Q: How can an antibody grip a surface where arginines and lysines sit beside an aspartate, exposed backbone and small nonpolar patches? That is the problem posed by this site on an Acinetobacter HTH iclR-type domain-containing protein.

The target sequence is: MSKEYDFQTMDWCPSMHAVTQGEKMIRVLRQMMAKRGKTSVSDVMVLMEGNRRTVQRYLGQLEQAGYIQRDGATPAGFTVTEKTKQIFTVKVAA

The starting antibody Fv is: VH: QVQLVQSGAEVKKPGASVKVSCKAFGYTFTDYMIHWVRQAPGQGLEWVGWISPMYDKTGYAQKFQGRVTMTRDTSISTAYMELSRLRSDDTAVYYCAREDLLSGGFDIWGQGTMVTVSS VL: DIQMTQSPSSVSASVGDRVTIACRASESIDDFLNWYQQRPGKAPQLLIYAASTLQSGVPSRFSGSGSGTDFTLTINSLQPEDFATYYCQQDNITPVTFGGGTKLEIK

In silico complex, binder last:
């Protein structure tokens, strides 16, 4: 049986910038998918260990790329899109 | 109606512990971080820490590290702050506050819980 | 930690006056600065977030300005209900920190 990786505690490799950014995105999206509700900017600040400006820009980029969306509610929050759900849904072919 | 309702006033002796509750109404409790802020009589606001109810993660001000524990019970939409080894300068009103999802401002506050530590 | 310094610590003013309260951060916090009003015996209430955006329900006589390290709260045409203590607070980085407060008293 394969182990479930704990992506939240994996060490980052500074010399592998592109891979590190990809792992960051995977961690953020998986965390957001694990919630039935909304994700706040502060939730992502804790996960990314970043300041509010940096995280807001990153979430804006994820929204522009179609991975997350604002829900239009009052107050507004972020949820994942169907694109993101489909990426993380994998079936093993017979 | 969106609100946070806190437990009643407490009188404690030095060396004891106190546990203050903060019950959320009118919104999805697990969506929002809860902060704890205290105010000694005649003094300003002092941040104690935060809890993320969904992820059960906390962060505490260094001054309180080792003496404060923040927990929650998502089944009753309630956050808790426990402060141990109380001393007279812990006498204060303790507030819980909800952080807005996007802005980080504390948009809903509990009514406050007076904790008095005296011999 | 980011230190927040408010000035003045108190101010006396009359109904109808314009009052300006200053808040300075020890390092840049961009526009991640909130203002709270606390009336005697009550919990604080959010007035302004992101330095200049009024919280829903806050009268337009309140305004905020600034970015970086220097911020101001302005109250135009003071009303009797505005006599309270005002706090600034940064939320750019953890731990969040509050200013020392400014007590606004009736002259």
């Amino acid at each position: 049986m394969s182990k479930e990786y704990d992506f939240q505690t994996m060490d980052w490799c500074p010399s592998m910038h592109a891979v590190t950014q990809g792992e960051k995105m995977i961690r953020v999206l998986r965390q957001m998918m694990a919630k039935r509700g909304k994700t706040s900017v502060s939730d992502v600040m804790v996960l990314m260990e970043g300041n509010r400006r940096t995280v807001q820009r990153y979430l804006g980029q994820l929204e522009q790329a179609g991975y997350i969306q604002r829900d239009g509610a009052t107050p507004a929050g972020f949820t994942v899109t169907e694109k993101t759900k489909q990426i993380f849904t994998v079936k093993v072919a017979a | 109606q969106v609100q946070l309702v806190q437990s009643g006033a407490e009188v404690k002796k030095p060396g004891a512990s106190v546990k203050v509750s903060c019950k959320a109404f009118g919104y999805t409790f697990t969506d929002y971080m809860i902060h704890w802020v205290r105010q000694a009589p005649g003094q300003g606001l002092e941040w104690v820490g935060w809890i993320s109810p969904m992820y059960d993660k906390t962060g505490y001000a260094q001054k309180f590290q080792g003496r404060v524990t923040m927990t929650r019970d998502t089944s009753i939409s309630t956050a808790y702050m426990e402060l141990s080894r109380l001393r007279s300068d812990d006498t204060a009103v303790y507030y819980c506050a909800r952080e807005d999802l996007l802005s980080g401002g504390f948009d809903i506050w509990g009514q406050g819980t007076m904790v008095t530590v005296s011999s | 930690d980011i230190q927040m310094t408010q000035s003045p610590s108190s101010v006396s003013a009359s109904v109808g006056d314009r009052v300006t309260i200053a808040c300075r951060a020890s390092e840049s916090i961009d526009d991640f600065l909130n203002w709270y009003q606390q009336r005697p015996g009550k919990a604080p209430q959010l007035l302004i977030y992101a330095a200049s955006t009024l919280q829903s329900g806050v009268p337009s006589r309140f305004s905020g300005s600034g970015s970086g390290t220097d911020f101001t709260l302005t109250i135009n045409s003071l009303q009797p209900e505005d006599f309270a203590t005002y706090y600034c607070q940064q939320d750019n980085i953890t731990p969040v920190t509050f200013g020392g407060g400014t007590k606004l008293e009736i002259k």

A: It has to pair charges and satisfy hydrogen bonds while fitting the surface closely. All structures here come from computer models, and the binding effects are predicted from those interfaces rather than measured. Numbering runs sequentially along each chain, without an antibody numbering scheme.

Q: What happens with alanine in place of heavy-chain Tyr32 and tyrosine in place of light-chain Asp30?

A: Predicted binding is weaker than at the start. Heavy-chain Tyr32 originally rests on target Pro75, and light-chain Asp30 forms a salt bridge with target Arg53. The variant has no reliable pose. Losing either interaction could matter, but their effects cannot be separated.

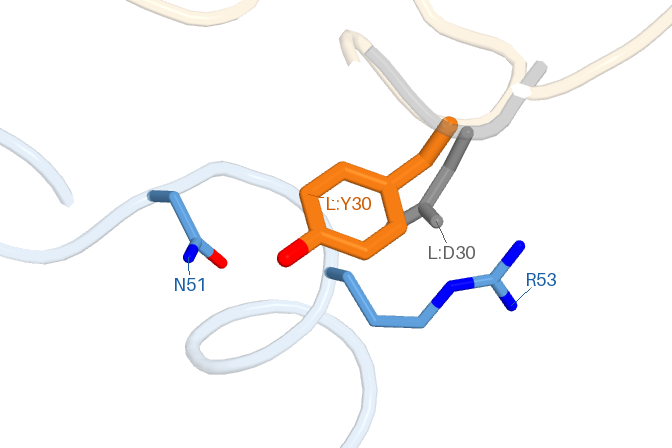
Tyrosine (orange) in place of light-chain Asp30 (gray), overlaid on the earlier pose, with target Asn51 and Arg53 (blue). Here and below, any dashes link polar atoms that lie close in one sampled model; the text goes by what most predictions agree on, which may be fewer bonds.

Q: And proline in place of heavy-chain Leu101, in CDR-H3?

A: Predicted affinity falls, so the start remains the running best. The leucine lies against target Lys38, Ser40, Ala76 and Gly77, and its backbone hydrogen-bonds to that of target Val41. Proline may sacrifice packing or bend this loop unfavorably, though no dependable structure is available to confirm that.

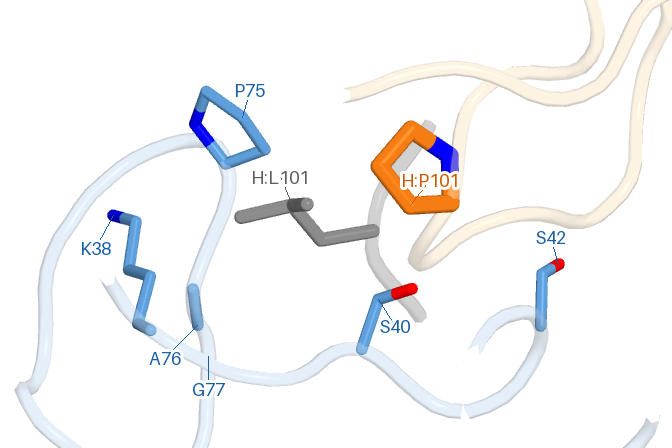
Proline in place of heavy-chain Leu101, with target Lys38, Ser40, Ala76 and Gly77.

Q: What about leucine in place of heavy-chain Asp100?

A: This is predicted to stabilize the complex and becomes the running best. The aspartate only grazes target Pro75, and the leucine has no consistent contact, so the benefit seems indirect. Heavy-chain Trp50 gains packing on target Ser42 and Met45, and heavy-chain Tyr55 on target Leu47, although hydrogen bonds to target Gln31 and Arg52 disappear. Removing the charge may let the loops settle differently.

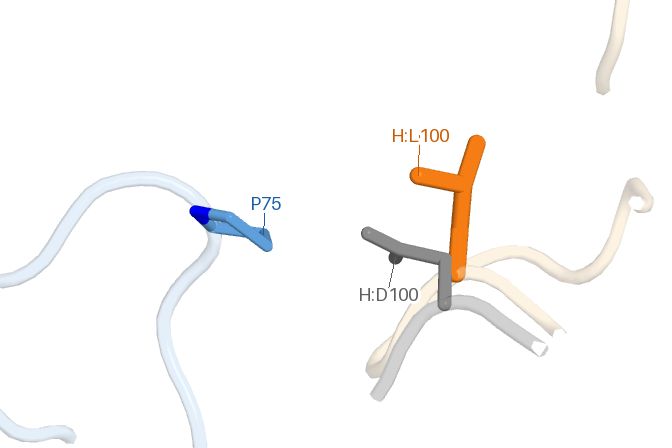
Leucine in place of heavy-chain Asp100, with target Pro75.

Q: How does it fare with tyrosine in place of heavy-chain Glu99 and aspartate in place of heavy-chain Ser103?

A: Predicted binding is far weaker. In the running best, the glutamate hydrogen-bonds to target Ser42 and pairs with target Arg52, which the serine just brushes. Trading that charge pair for a bulky ring is a plausible cause, but the new geometry is uncertain and either mutation could be responsible.

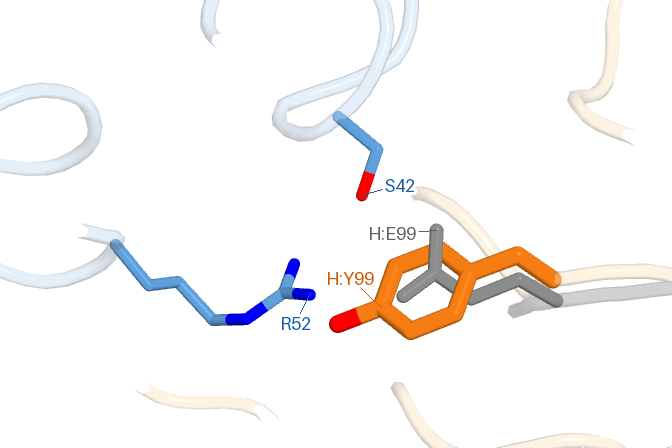
Tyrosine in place of heavy-chain Glu99, overlaid on the earlier pose, with target Ser42 and Arg52.

Q: What does arginine in place of heavy-chain Gly104 do?

A: It is predicted to destabilize the complex severely. The glycine sits just within reach of target Arg52. The variant cannot be placed with confidence, but a long, positive side chain there would probably crowd the loop and repel that arginine.

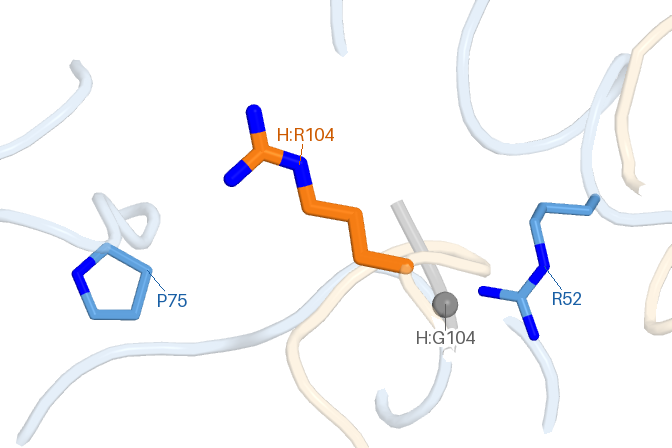
Arginine in place of heavy-chain Gly104, overlaid on the earlier pose, with target Arg52 and Pro75.

Q: In CDR-H2, what about glycine in place of heavy-chain Ser52?

A: Predicted affinity falls. The serine hydrogen-bonds to target Asp43, whereas glycine has no hydroxyl and makes no lasting contact. Nearby packing shifts, bringing heavy-chain Pro53 against target Lys35 and Asp43, but that apparently cannot replace a polar partner for the carboxylate.

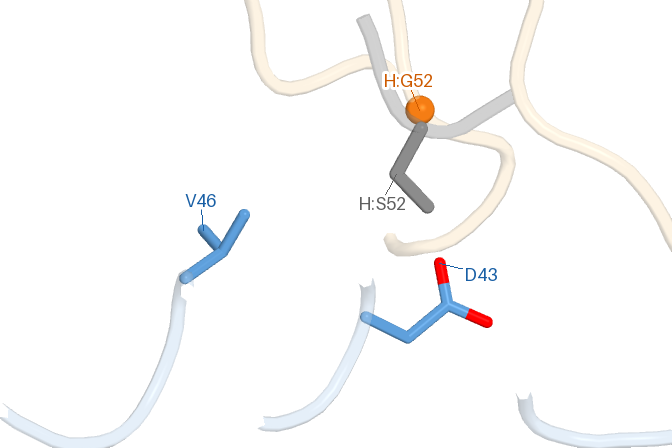
Glycine in place of heavy-chain Ser52, with target Asp43 and Val46.

Q: What does proline in place of heavy-chain Leu101 do in the current running best?

A: Predicted binding is much stronger, and the mutation is carried forward. Proline gives up leucine's contacts with target Lys38 and Ala76 but keeps those with Ser40 and Pro75, along with the backbone bond to Val41. Light-chain Asn92 also gains a hydrogen bond to the backbone of target Arg53.

The only difference from the earlier proline variant is leucine at heavy-chain position 100, so the outcome depends on that neighbor. Proline restricts the backbone, and perhaps it fixes a suitable loop shape beside leucine but an unsuitable one beside aspartate.

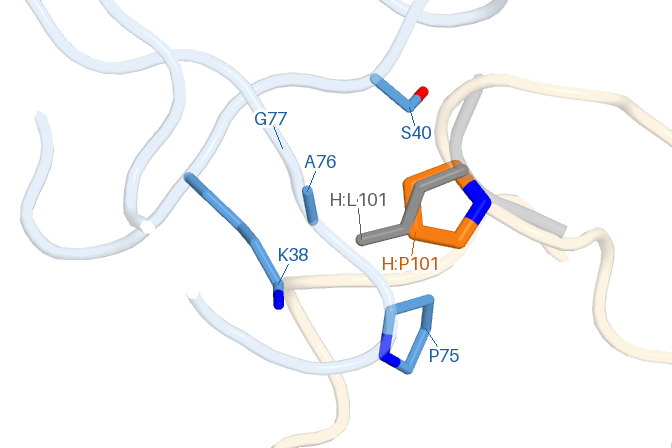
Proline in place of heavy-chain Leu101, with target Lys38, Ser40, Pro75 and Ala76.

Q: And asparagine in place of heavy-chain Trp50?

A: That is predicted to destabilize the complex. Tryptophan's broad ring covers target Ser42 and Met45, while asparagine scarcely reaches target Val46. A small polar side chain seems a poor cover for this partly nonpolar helix face.

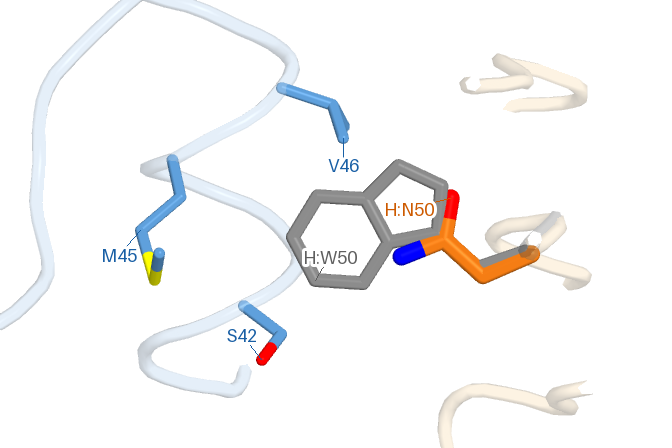
Asparagine in place of heavy-chain Trp50, with target Ser42, Met45 and Val46.

Q: How about isoleucine in place of heavy-chain Tyr32, in CDR-H1?

A: Predicted affinity is about the same, and tyrosine stays. Both side chains lean on target Pro75, suggesting that nonpolar contact is enough here, with or without an aromatic ring.

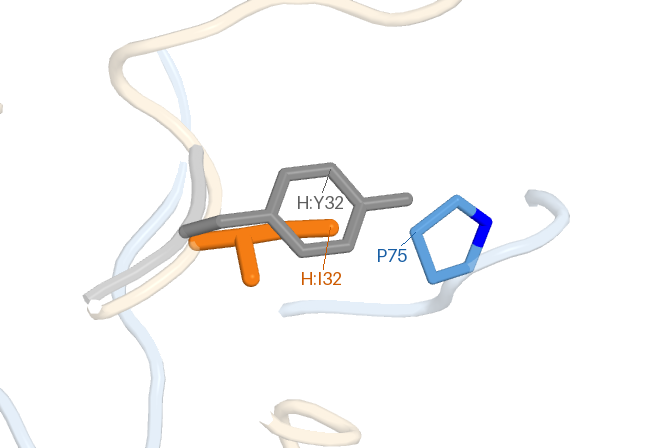
Isoleucine in place of heavy-chain Tyr32, with target Pro75.

Q: In CDR-L3, what comes of leucine in place of light-chain Asn92?

A: Predicted affinity rises, giving a new running best. Asparagine's side chain hydrogen-bonds to the backbone of target Arg52 and Arg53. Leucine instead packs against target Asn51 and Arg53, preserving the backbone-to-backbone bond with Arg52. The lost bonds may be worth little because water competes for them, while even polar residues offer carbon surfaces for packing.

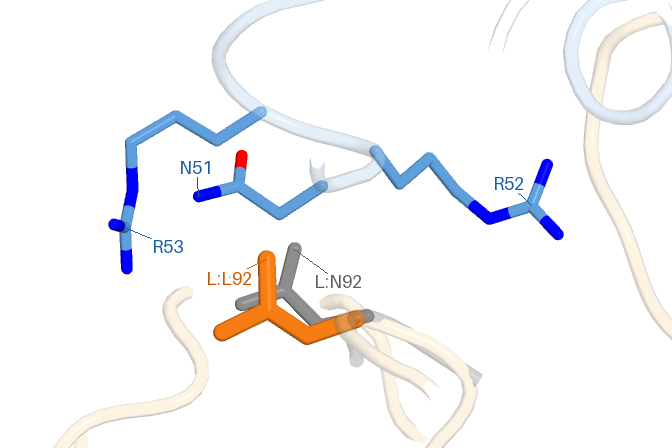
Leucine in place of light-chain Asn92, with target Asn51, Arg52 and Arg53.

Q: And methionine in place of light-chain Asp30, in CDR-L1?

A: Predicted affinity falls sharply. Neutral methionine cannot reproduce aspartate's salt bridge with target Arg53, and no trustworthy pose emerges. Together with the earlier variant carrying tyrosine here, this suggests that the negative charge matters.

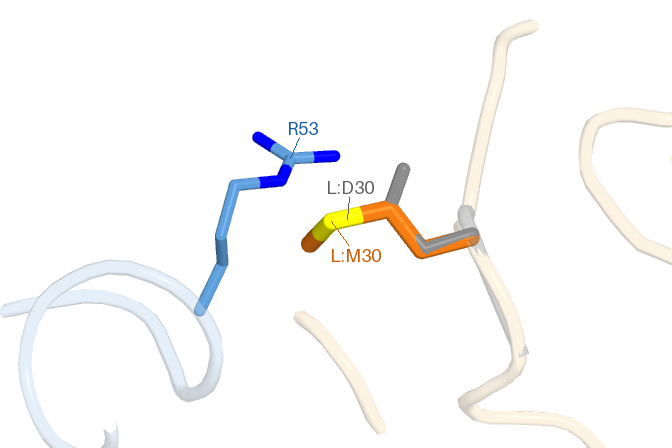
Methionine in place of light-chain Asp30, overlaid on the earlier pose, with target Arg53.

Q: What about glutamate in place of heavy-chain Asp31 together with phenylalanine in place of light-chain Val96?

A: The pair is predicted to stabilize the complex, and both join the running best. Glutamate retains aspartate's packing on target Lys38, adding contact with Gly37 and a hydrogen bond to the Lys38 backbone. Phenylalanine reaches target Met45, where valine has no steady partner. Extra reach may help at both positions, but neither mutation can be credited alone.

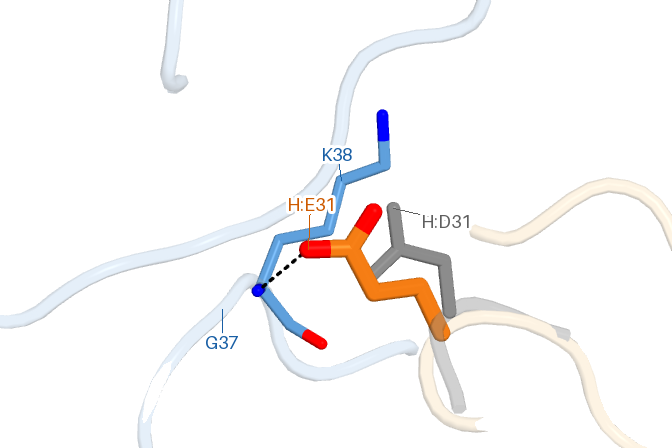
Glutamate in place of heavy-chain Asp31, with target Gly37 and Lys38.

Q: What happens with asparagine in place of heavy-chain Pro101?

A: Predicted binding is weaker. Asparagine still touches target Pro75 and finds a hydrogen bond to the Ala76 backbone, but it loses proline's Ser40 packing and Val41 backbone bond. Heavy-chain Glu31 also loses its bond to target Lys38, so the disturbance appears to spread between loops.

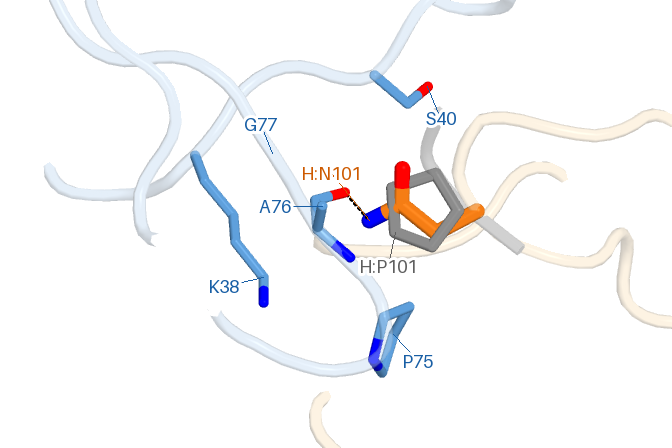
Asparagine in place of heavy-chain Pro101, with target Ser40, Pro75 and Ala76.

Q: And glutamate in place of heavy-chain Pro101?

A: Predicted affinity falls here too. Of proline's contacts, only that with target Pro75 survives. Heavy-chain Glu31 also trades target Gly37 and Lys38 for Pro75, suggesting that the antibody sits differently.

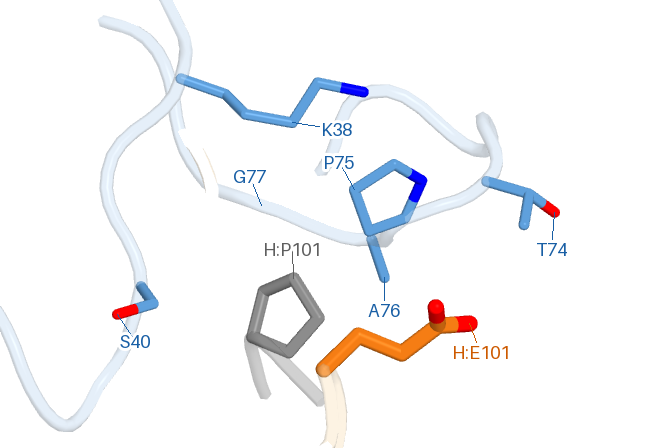
Glutamate in place of heavy-chain Pro101, with target Lys38, Ser40 and Pro75.

Q: What of aspartate in place of heavy-chain Pro101?

A: It is also predicted to destabilize the complex, so proline stays. Like asparagine, it touches target Pro75 and bonds to the Ala76 backbone while losing Ser40 and Val41. The new hydrogen bond seems a poor exchange for proline's fit.

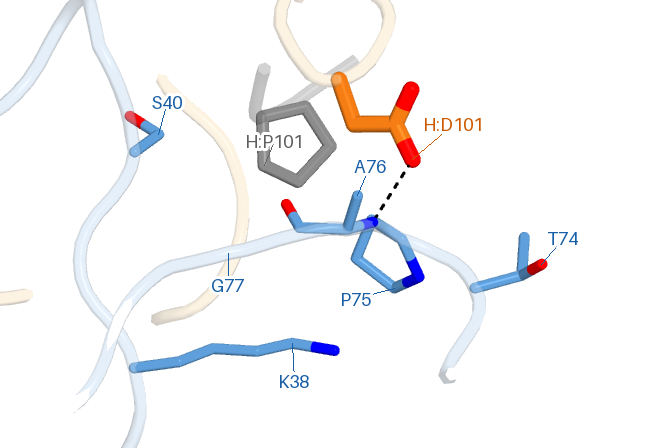
Aspartate in place of heavy-chain Pro101, with target Ser40, Pro75 and Ala76.

Q: How does glutamine in place of heavy-chain Glu31 compare?

A: Predicted binding is essentially unchanged, and glutamate is retained. Glutamine keeps the contact with target Gly37 and the hydrogen bond to the Lys38 backbone, while its other packing moves from Lys38 to Pro75. A negative charge appears unnecessary here.

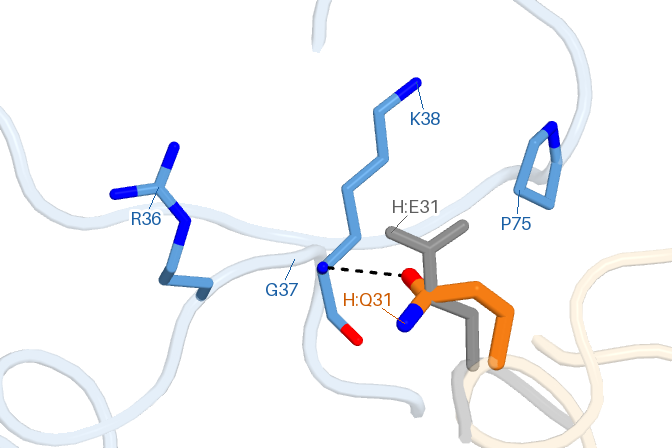
Glutamine in place of heavy-chain Glu31, with target Gly37, Lys38 and Pro75.

Q: What about threonine in place of heavy-chain Pro101 with tryptophan in place of heavy-chain Leu102?

A: Together they weaken predicted binding. Threonine keeps target Pro75 but loses Ser40 and Val41. Tryptophan preserves leucine's backbone hydrogen bond to target Gln56, yet rests on Pro75 instead of Arg70, Ala76, Gly77 and Phe78. The ring may fit poorly, although losing proline could explain the result by itself.

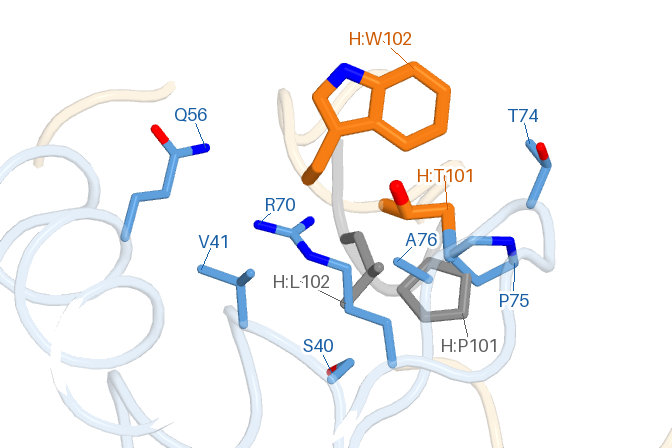
Threonine and tryptophan in place of heavy-chain Pro101 and Leu102, with target Ser40, Val41, Gln56, Arg70 and Pro75.

Q: And phenylalanine in place of heavy-chain Met54?

A: Predicted affinity holds roughly level, so methionine stays. Phenylalanine keeps the packing on target Lys35, exchanges Gly37 for Ala34 and loses a backbone hydrogen bond to Lys35. Elsewhere, heavy-chain Glu31 gains a salt bridge with target Lys38, while heavy-chain Tyr55 lets go of target Thr39. The gains and losses seem to cancel.

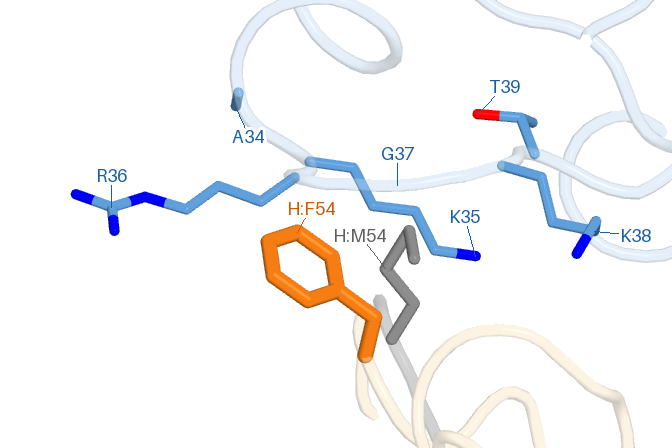
Phenylalanine in place of heavy-chain Met54, with target Ala34, Lys35 and Gly37.

Q: Which design is best overall?

A: It carries heavy-chain Glu31, Leu100 and Pro101 with light-chain Leu92 and Phe96. Its predicted binding is far stronger than the start's, and its interface is modelled with confidence.

Its sequence is: VH: QVQLVQSGAEVKKPGASVKVSCKAFGYTFTEYMIHWVRQAPGQGLEWVGWISPMYDKTGYAQKFQGRVTMTRDTSISTAYMELSRLRSDDTAVYYCARELPLSGGFDIWGQGTMVTVSS VL: DIQMTQSPSSVSASVGDRVTIACRASESIDDFLNWYQQRPGKAPQLLIYAASTLQSGVPSRFSGSGSGTDFTLTINSLQPEDFATYYCQQDLITPFTFGGGTKLEIK

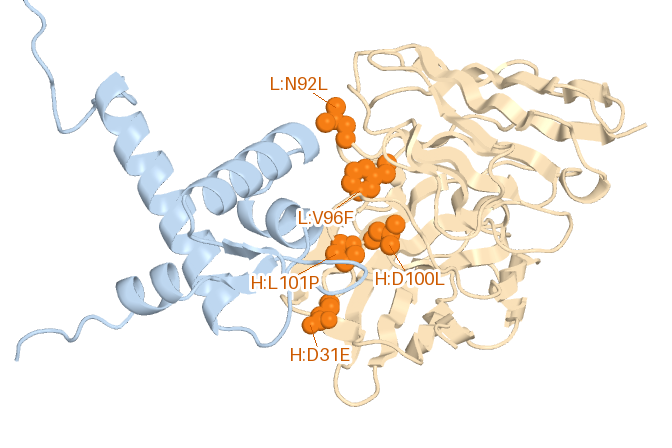
The whole final complex, with the target pale blue, the antibody pale orange and side chains that differ from the start as orange spheres.

Q: What does this target want from a binder?

A: The predictions favor acidic partners for its arginines: light-chain Asp30 for target Arg53, and heavy-chain Glu99 and light-chain Asp91 for target Arg52, though only the first is examined alone. Along the helix bearing target Asp43 and Met45, they favor a hydrogen-bond donor at heavy-chain position 52 and a broad ring at heavy-chain position 50, possibly helped by light-chain Phe96.

In CDR-H3 they favor heavy-chain Leu100 and Pro101 together, with Leu102 lying against the patch around target Phe78. Leucine suits light-chain position 92. The heavy chain has some latitude, accepting glutamate or glutamine at 31, tyrosine or isoleucine at 32, and methionine or phenylalanine at 54.

The predictions argue against removing the acid facing target Arg53, shrinking heavy-chain Trp50 or Ser52, putting polar residues in place of heavy-chain Pro101, or placing arginine at heavy-chain position 104, beside target Arg52.